# Substitutions in a nanobody against a Leptospira TRAM domain protein

The target is a TRAM domain protein from Leptospira interrogans.

Target sequence: MKSDSEGHKSSSKIQIHKGKILLKPRSWVNLGYSIANSEKETFFLKNAIPGETVDTVLLKRSGSLFWGVASEIQEVSSERISSDCSIFPRCGGCSYRHVSYQKELEIKKFLLQETLEHFLSKKHIQIPEIEILSGDPNGYRNTAQIQLGFAGNQRLAGFYEEFSHSIVNLPEEGCKNLPQEMNFAFAEFLKQEVKGSKQILKSKTLSFRLEGTKVISYKKNR

Starting nanobody, numbered sequentially along the chain: QVQLQESGGGLVQAGGSLRLSCAAAGRTFRIVEMGWFRQAPGKEREFVGTMYYIDNKPYYADSVKGRFIISRDNAKNTVYLQMNSLKPEDTAVYYCAAIASLRGPADYKRYWGQGTQVTVSS

Predicted complex (target, then binder):
Amino acid sequence: MKSDSEGHKSSSKIQIHKGKILLKPRSWVNLGYSIANSEKETFFLKNAIPGETVDTVLLKRSGSLFWGVASEIQEVSSERISSDCSIFPRCGGCSYRHVSYQKELEIKKFLLQETLEHFLSKKHIQIPEIEILSGDPNGYRNTAQIQLGFAGNQRLAGFYEEFSHSIVNLPEEGCKNLPQEMNFAFAEFLKQEVKGSKQILKSKTLSFRLEGTKVISYKKNR
Amino acid sequence: QVQLQESGGGLVQAGGSLRLSCAAAGRTFRIVEMGWFRQAPGKEREFVGTMYYIDNKPYYADSVKGRFIISRDNAKNTVYLQMNSLKPEDTAVYYCAAIASLRGPADYKRYWGQGTQVTVSS
């Protein structure tokens, strides 16, 4: 019997490529994940676009469900773009840096429509037309909480990896989701900390809030 | 909690047909897929087919493709497995399985039914 390669979307046995799990994501789900299957397992993948073939590093398991991140893309979607953030996808702060902003909005609209259909159509209620209102994809946050810590002697200041308390340092230019004022305030904080505290850092977080053009910062000790 | 209840199993002659149903009860935020696995005596549980709710596309194992049809009833959160041209090797306990979130957009778990026996006599 000839293989049905044209329209068949099959669950197959887990394949390994270069010591990583090779998967073929097929559909978007919430929070920038796409879903892939083997015959017995289901994978929720960050940094993966439906229709691609990807090498996967697993981050979390719950029974036969897995969460992971695409580490290399073997068959690339035409919708993929290079991330404009050097720490994506390791950083847990962004979900969609691997697609254009327009595509991100389309995905979110689709998923909202699916959620409304799930709740409403079994009650035979027609789903209203959804209009997406959007603004600037960057610099939009007016608050931030930066995680502080150490790996050995190395200072860490940034955001957690997904499903982890491992801190990914923000790059020198900061985070594109934050206004420039907050990124500047973060850079100034780092200069003061670098200048020579011999003491173990007591604060576990550095919080920022933007009020007009002024950044208000405070630390939380634990 | 999601409760999955299968029905429609039974005894059928080779070449015959059966239709299985699986109803999901309980409140969910989102169902991602619902489908079927089976386990024959002495064998590992194997995938039969699933309906992916996001794109409304069914997917099938090669062994059943062209003979089994998965459909859904949106109004009842029910998935069906129409099994045609049944063979003795289709004899197994058939399990409904669903991947769903109960409270939020990322709280996914897999839920299983109790299974229903399908026996195909030659």
């Amino acid at each position: 019997m000839k293989s049905d390669s044209e329209g068949h979307k099959s669950s197959s046995k887990i394949q390994i490529h270069k010591g990583k799990i090779l998967l073929k994501p097929r559909s978007w789900v919430n929070l920038g994940y796409s879903i892939a299957n083997s015959e017995k397992e289901t994978f929720f993948l960050k940094n993966a676009i439906p229709g691609e073939t990807v090498d996967t590093v697993l981050l979390k398991r719950s029974g036969s469900l897995f969460w992971g991140v695409a580490s290399e893309i073997q068959e690339v979607s035409s919708e993929r773009i290079s991330s404009d953030c050097s720490i994506f996808p390791r950083c847990g702060g962004c979900s969609y840096r691997h697609v254009s902003y327009q595509k991100e909005l389309e995905i979110k609209k689709f998923l909202l429509q699916e959620t409304l259909e799930h709740f409403l159509s079994k009650k035979h209620i027609q789903i209203p037309e959804i209009e997406i209102l959007s603004g600037d994809p960057n610099g939009y946050r007016n608050t931030a909480q930066i995680q502080l810590g150490f790996a050995g002697n190395q200072r860490l200041a940034g955001f957690y990896e997904e499903f982890s308390h491992s801190i990914v340092n923000l790059p020198e230019e900061g985070c594109k989701n934050l206004p420039q004022e907050m990124n500047f305030a973060f850079a100034e904080f780092l200069k003061q900390e670098v200048k020579g505290s011999k003491q173990i850092l007591k604060s576990k977080t550095l919080s920022f809030r933007l009020e007009g053009t002024k950044v208000i910062s405070y630390k939380k000790n634990r | 909690q999601v409760q999955l209840q299968e029905s429609g199993g039974g005894l059928v002659q080779a070449g015959g047909s059966l239709r299985l149903s699986c109803a999901a009860a309980g409140r969910t935020f989102r169902i991602v897929e619902m489908g079927w696995f089976r386990q024959a005596p002495g064998k590992e549980r194997e995938f039969v087919g699933t309906m992916y709710y996001i794109d409304n596309k069914p997917y099938y194992a090669d062994s059943v493709k062209g003979r089994f049809i998965i459909s859904r009833d949106n109004a009842k959160n029910t998935v069906y497995l129409q099994m045609n041209s049944l063979k003795p090797e289709d004899t197994a306990v058939y399990y409904c399985a669903a991947i769903a979130s109960l409270r939020g957009p990322a709280d996914y778990k897999r839920y299983w039914g109790q299974g229903t026996q399908v026996t195909v006599s030659s």

All structures and binding effects here are computed rather than measured, and may be mistaken.

Candidate 1. R27L replaces a CDR1 arginine that only grazes target F119. Relative to the starting design, our first reference, predicted binding is essentially unchanged. The leucine finds no lasting partner, and binder F29 loses its contact with target T115. Position 27 seems to contribute little, and the reference keeps its arginine.

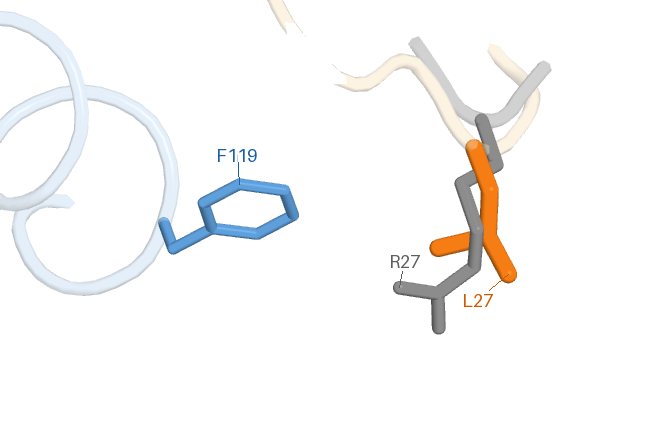
R27L beside target F119, with the old side chain in gray, the new one in orange and the target in blue. Here and below, any dashes link polar atoms that lie close in one sampled model; the discussion ignores those that don't recur across predictions.

Candidate 2. I99M changes a CDR3 isoleucine that rests against target T42 and L65. Bearing this substitution, the binder is predicted to bind far less strongly. It cannot be placed reliably on the target, so there are no new contacts to read. Possibly the site needs a compact, branched side chain rather than a long, flexible one. I99 stays.

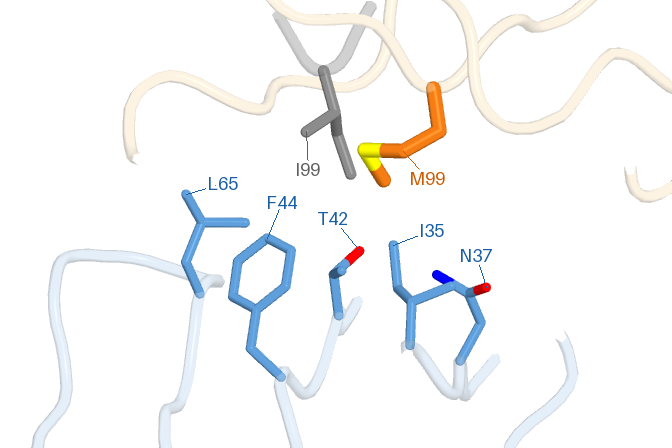
I99M with target I35, N37, T42, F44 and L65.

Candidate 3. P105N replaces a CDR3 proline lying against target N30. Following the substitution, the modelled complex is more stable. The pose shifts, and binder G104 and N105 both make backbone hydrogen bonds with target N30. Binder D55 gains a salt bridge to target R26, and binder V32 moves from target V29 to I35, while binder R30 and E44 lose their links to target N30 and K40, respectively. Proline restricts the backbone and lacks an amide hydrogen, so removing it probably lets the loop settle around N30. This becomes the reference.

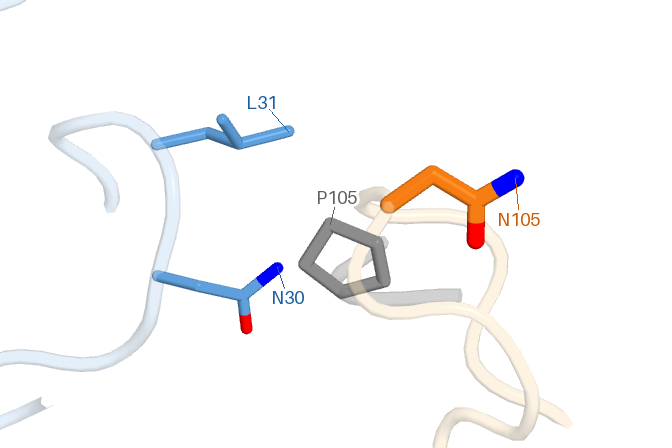
P105N with target N30 and L31.

Candidate 4. F29S removes a CDR1 ring that sits against target N30 and T115. In terms of predicted binding, this is a step backward from the reference. Serine hardly reaches either residue, and binder T28 loses its backbone hydrogen bond with target H118, although binder Y108 gains contacts with target V29 and N30. The ring may help seat CDR1 on the target helix, and it is retained.

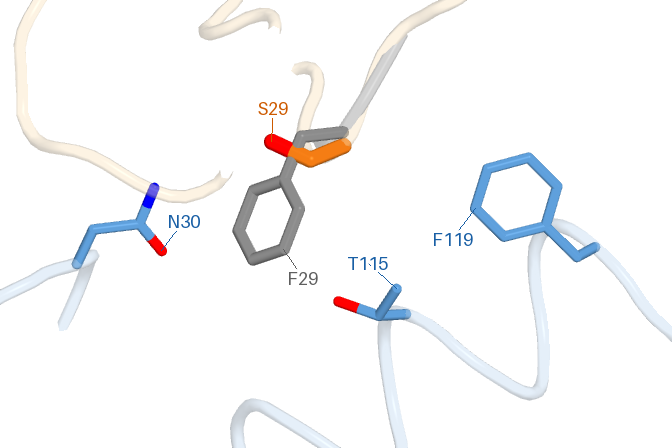
F29S with target N30, T115 and F119.

Candidate 5. Y52E puts an acid in place of the CDR2 tyrosine packed against target R26 and N37. The computed consequence is weakened binding. The glutamate forms a salt bridge with R26, but binder D55 loses its own, and the packing against N37 goes. Binder N105 and A106 also lose backbone hydrogen bonds to the target. The new ion pair seems merely to replace an existing one, at the cost of the ring's surface. Y52 stays.

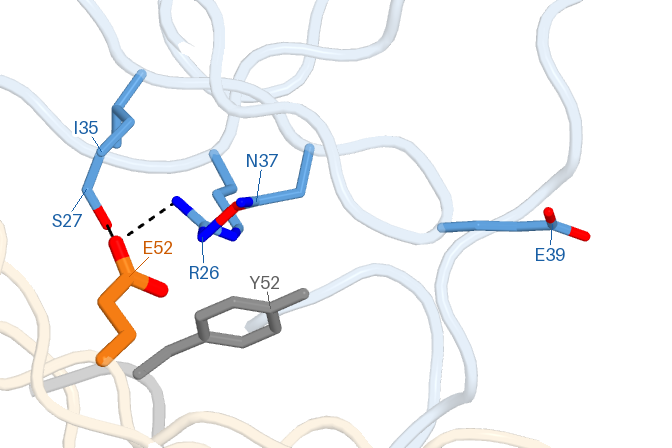
Y52E with target R26, S27, I35, N37 and E39.

Candidate 6. Y108I changes a CDR3 tyrosine that hydrogen bonds to target N30 and leans on target F44. Judged against the reference, it confers greatly diminished predicted binding. No dependable pose emerges, so we can only suppose that a short, branched side chain cannot stand in for the ring beside F44. The substitution is dropped.

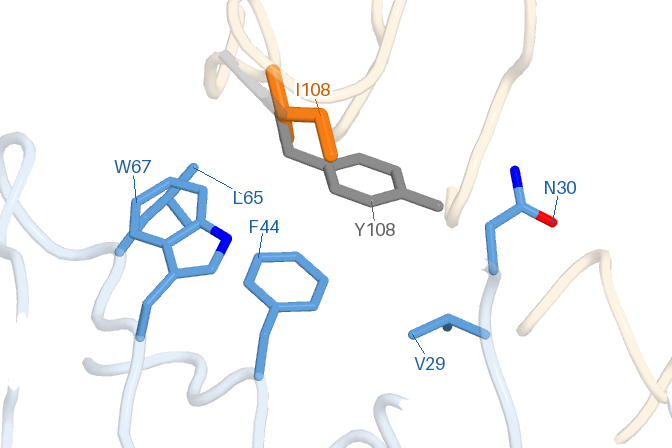
Y108I with target V29, N30, F44, L65 and W67.

Candidate 7. Y108R exchanges the same tyrosine, with its contacts to target N30 and F44, for arginine. Relative to the reference, predicted binding deteriorates sharply. Again the binder's placement is uncertain. Arginine offers length and hydrogen bond donors, but its charge is probably unwelcome next to the nonpolar F44. The reference stands.

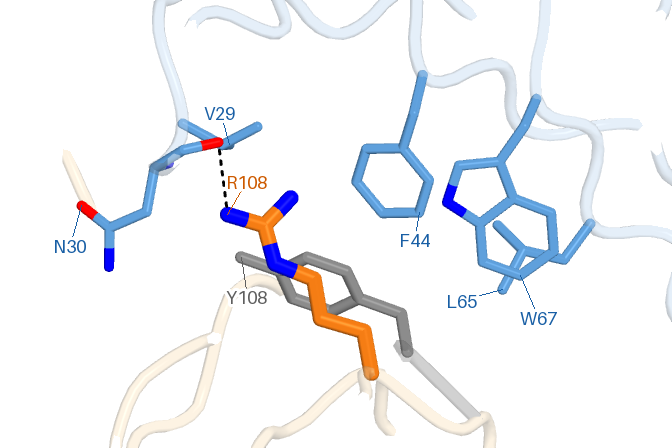
Y108R with target V29, N30, F44, L65 and W67.

Candidate 8. F29L swaps the CDR1 phenylalanine touching target N30 and T115 for an aliphatic side chain. With leucine here, the binder is expected to bind much less strongly. L29 only brushes target T115 and F119, and binder N105 loses its backbone hydrogen bond with target N30, although binder R30 and N77 gain bonds to target N30 and H118, respectively. Hydrophobicity alone is apparently insufficient, but the contacts do not explain why leucine fares worse than serine. F29 stays.

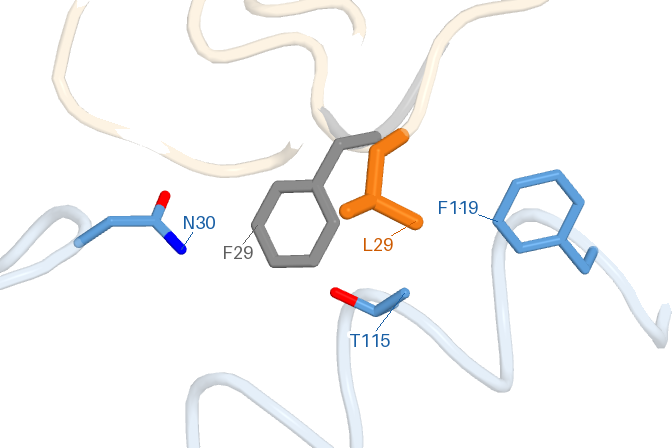
F29L with target N30, T115 and F119.

Candidate 9. Y52R places arginine where the CDR2 tyrosine meets target R26 and N37. Following this substitution, the modelled complex is far less stable. R52 still touches N37 but brings a positive charge close to R26, and binder E33 loses its hydrogen bond to N37. A new salt bridge from binder R30 to target E114 does not compensate. Repulsion on top of the lost ring would explain why arginine costs more than glutamate. The tyrosine is kept.

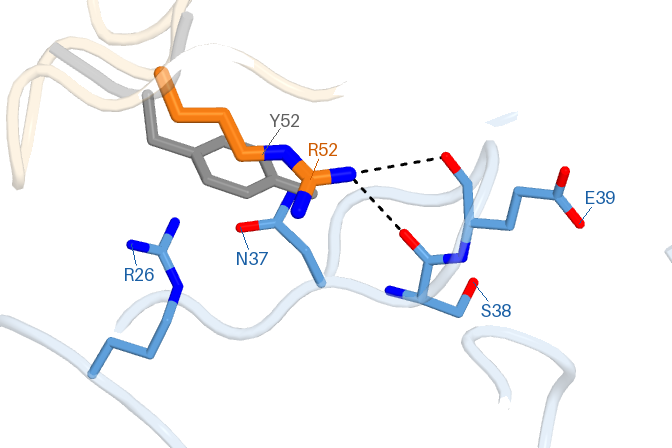
Y52R with target R26, N37, S38 and E39.

Candidate 10. A106L enlarges a CDR3 alanine that touches target Y33 and makes a backbone hydrogen bond with target W67. In terms of predicted binding, it is an improvement over the reference. Leucine keeps both interactions and also reaches target L31 and F163, probably filling a hydrophobic patch that alanine leaves open. Target N30 regains its hydrogen bond with binder R30 and loses the one with binder N105. P105N/A106L is now the reference.

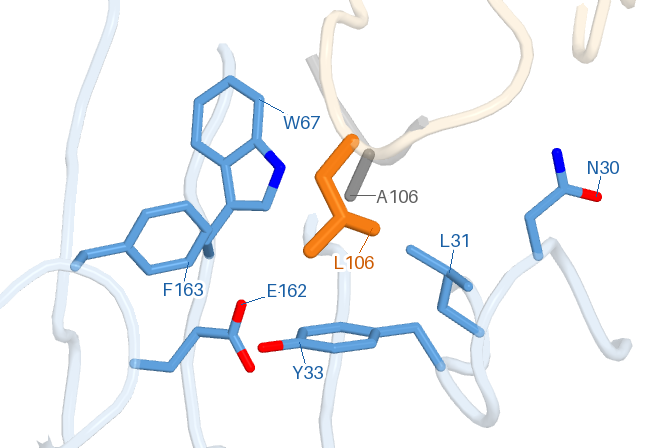
A106L with target L31, Y33, W67, F163 and their neighbors.

Candidate 11. Y108L replaces the CDR3 tyrosine, whose only steady partner in this reference is target F44. The predicted consequence is severely weakened binding. Leucine contacts target V29, N30 and F44, yet CDR1 loosens: binder T28 loses its backbone hydrogen bond with target H118, and binder R30 its bonds to target L111 and T115. A flat ring at 108 may set how the whole binder sits, which extra local contacts cannot make up for. The leucine is not kept.

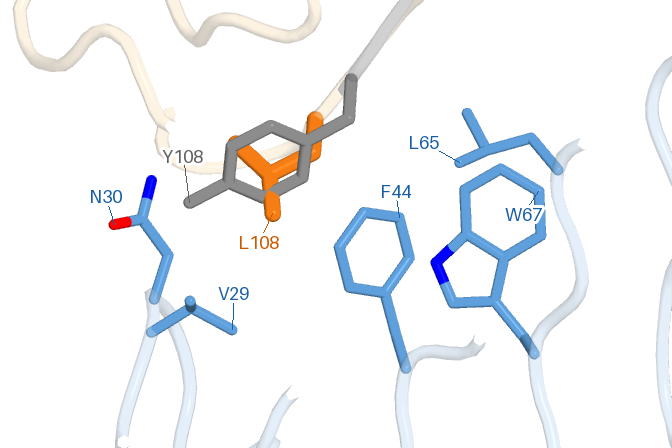
Y108L with target V29, N30, F44, L65 and W67.

Candidate 12. R30Y replaces a CDR1 arginine that hydrogen bonds to target N30, T115 and the backbone of L111. Judged against the reference, it confers much poorer computed binding. Tyrosine simply rests on N30, and the pose shifts. Binder E44 and Y52 gain contacts, while binder T28, F29 and V32 lose some. Arginine's several donors probably anchor CDR1 to the helix in a way one hydroxyl cannot. R30 stays.

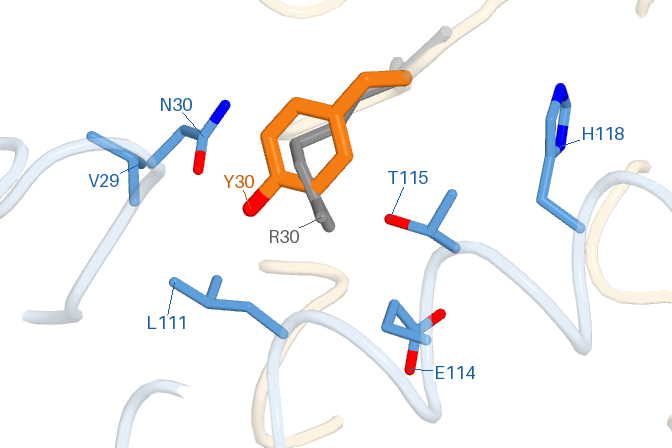
R30Y with target N30, L111, E114, T115 and their neighbors.

Candidate 13. L106F puts a ring in place of the CDR3 leucine that lies against target L31, Y33 and F163 and has a backbone hydrogen bond with target W67. Relative to the reference, predicted binding deteriorates greatly. Phenylalanine touches target N30, L31, Y33, F44 and W67, but gives up F163 and the bond with W67. Binder G104 also loses its backbone bond with target N30. The ring is probably too bulky to fit without displacing the loop, and L106 is retained.

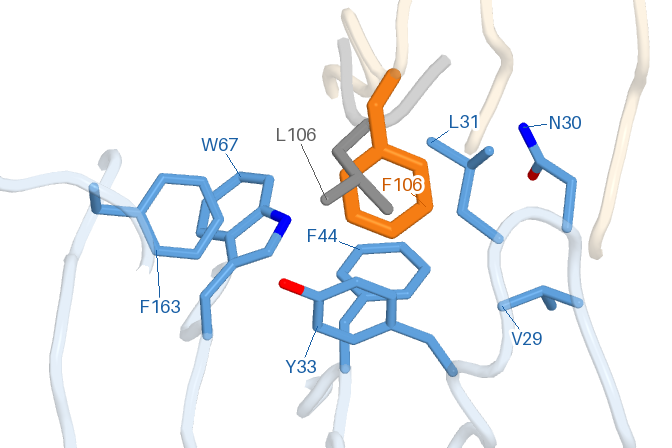
L106F with target N30, L31, Y33, F44, W67 and F163.

Candidate 14. F29S returns, now on the P105N/A106L reference, where the phenylalanine rests on target T115. Bearing the serine, the binder is predicted to bind less strongly. S29 only skims target T115, H118 and F119, and neighboring binder R30 loses its hydrogen bonds to target N30, L111 and T115. This again suggests that the ring holds CDR1 in position. F29 stays.

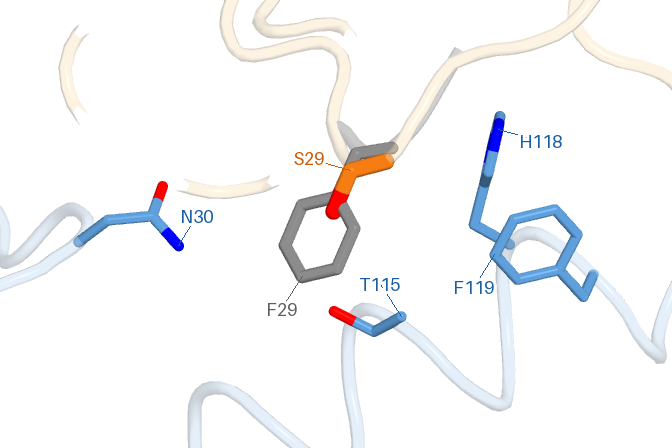
F29S with target N30, T115, H118 and F119.

Candidate 15. Y108F removes just the hydroxyl from the CDR3 tyrosine lying against target F44. Following the substitution, the modelled complex is more stable. The ring keeps F44 and adds target V29 and N30, while binder S101 and the backbone of binder N105 gain hydrogen bonds with N30. Leucine reaches the same target residues and fares badly, so aromatic shape is probably what matters, and losing the hydroxyl may let the loop fit more closely. This becomes the reference.

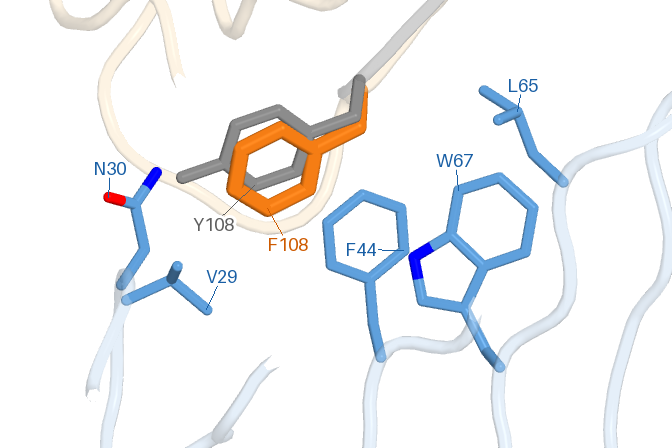
Y108F with target V29, N30, F44, L65 and W67.

The best design overall is P105N/A106L/Y108F. It is predicted to bind far better than the starting nanobody, and its interface is modelled with confidence.

Final sequence: QVQLQESGGGLVQAGGSLRLSCAAAGRTFRIVEMGWFRQAPGKEREFVGTMYYIDNKPYYADSVKGRFIISRDNAKNTVYLQMNSLKPEDTAVYYCAAIASLRGNLDFKRYWGQGTQVTVSS

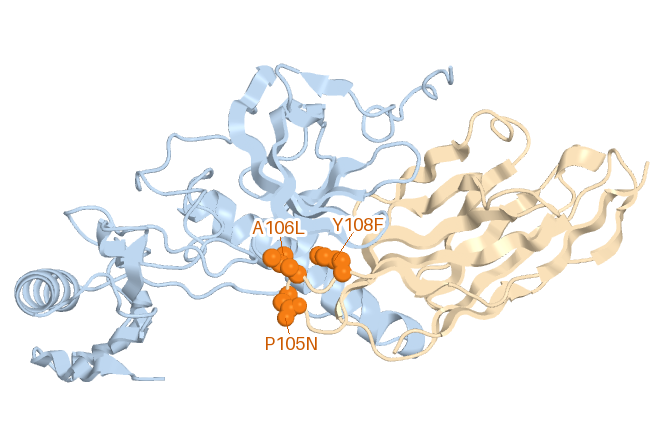
The final complex, with the target in pale blue, the binder in pale orange and the side chains changed by P105N/A106L/Y108F as orange spheres.

Against this target, the predictions favor a CDR3 that surrounds target N30 with hydrogen bonds, from binder S101, G104 and N105, and covers the nonpolar surface nearby. That means asparagine over proline at binder position 105, leucine at 106 against target L31, Y33 and F163, and an aromatic ring at 108, preferably phenylalanine, against target F44. They also favor keeping binder I99 against target T42 and L65, binder F29 and R30 on the helix around target T115, and binder Y52 against target R26 and N37, with binder D55 supplying the salt bridge.

On the binder, they disfavor serine or leucine at 29, tyrosine at 30, a charge of either sign at 52, methionine at 99, phenylalanine at 106, and isoleucine, leucine or arginine at 108. Position 27 tolerates leucine without benefit. A side chain that touches more of the target is not necessarily favored, particularly when the surrounding loops lose hydrogen bonds to accommodate it.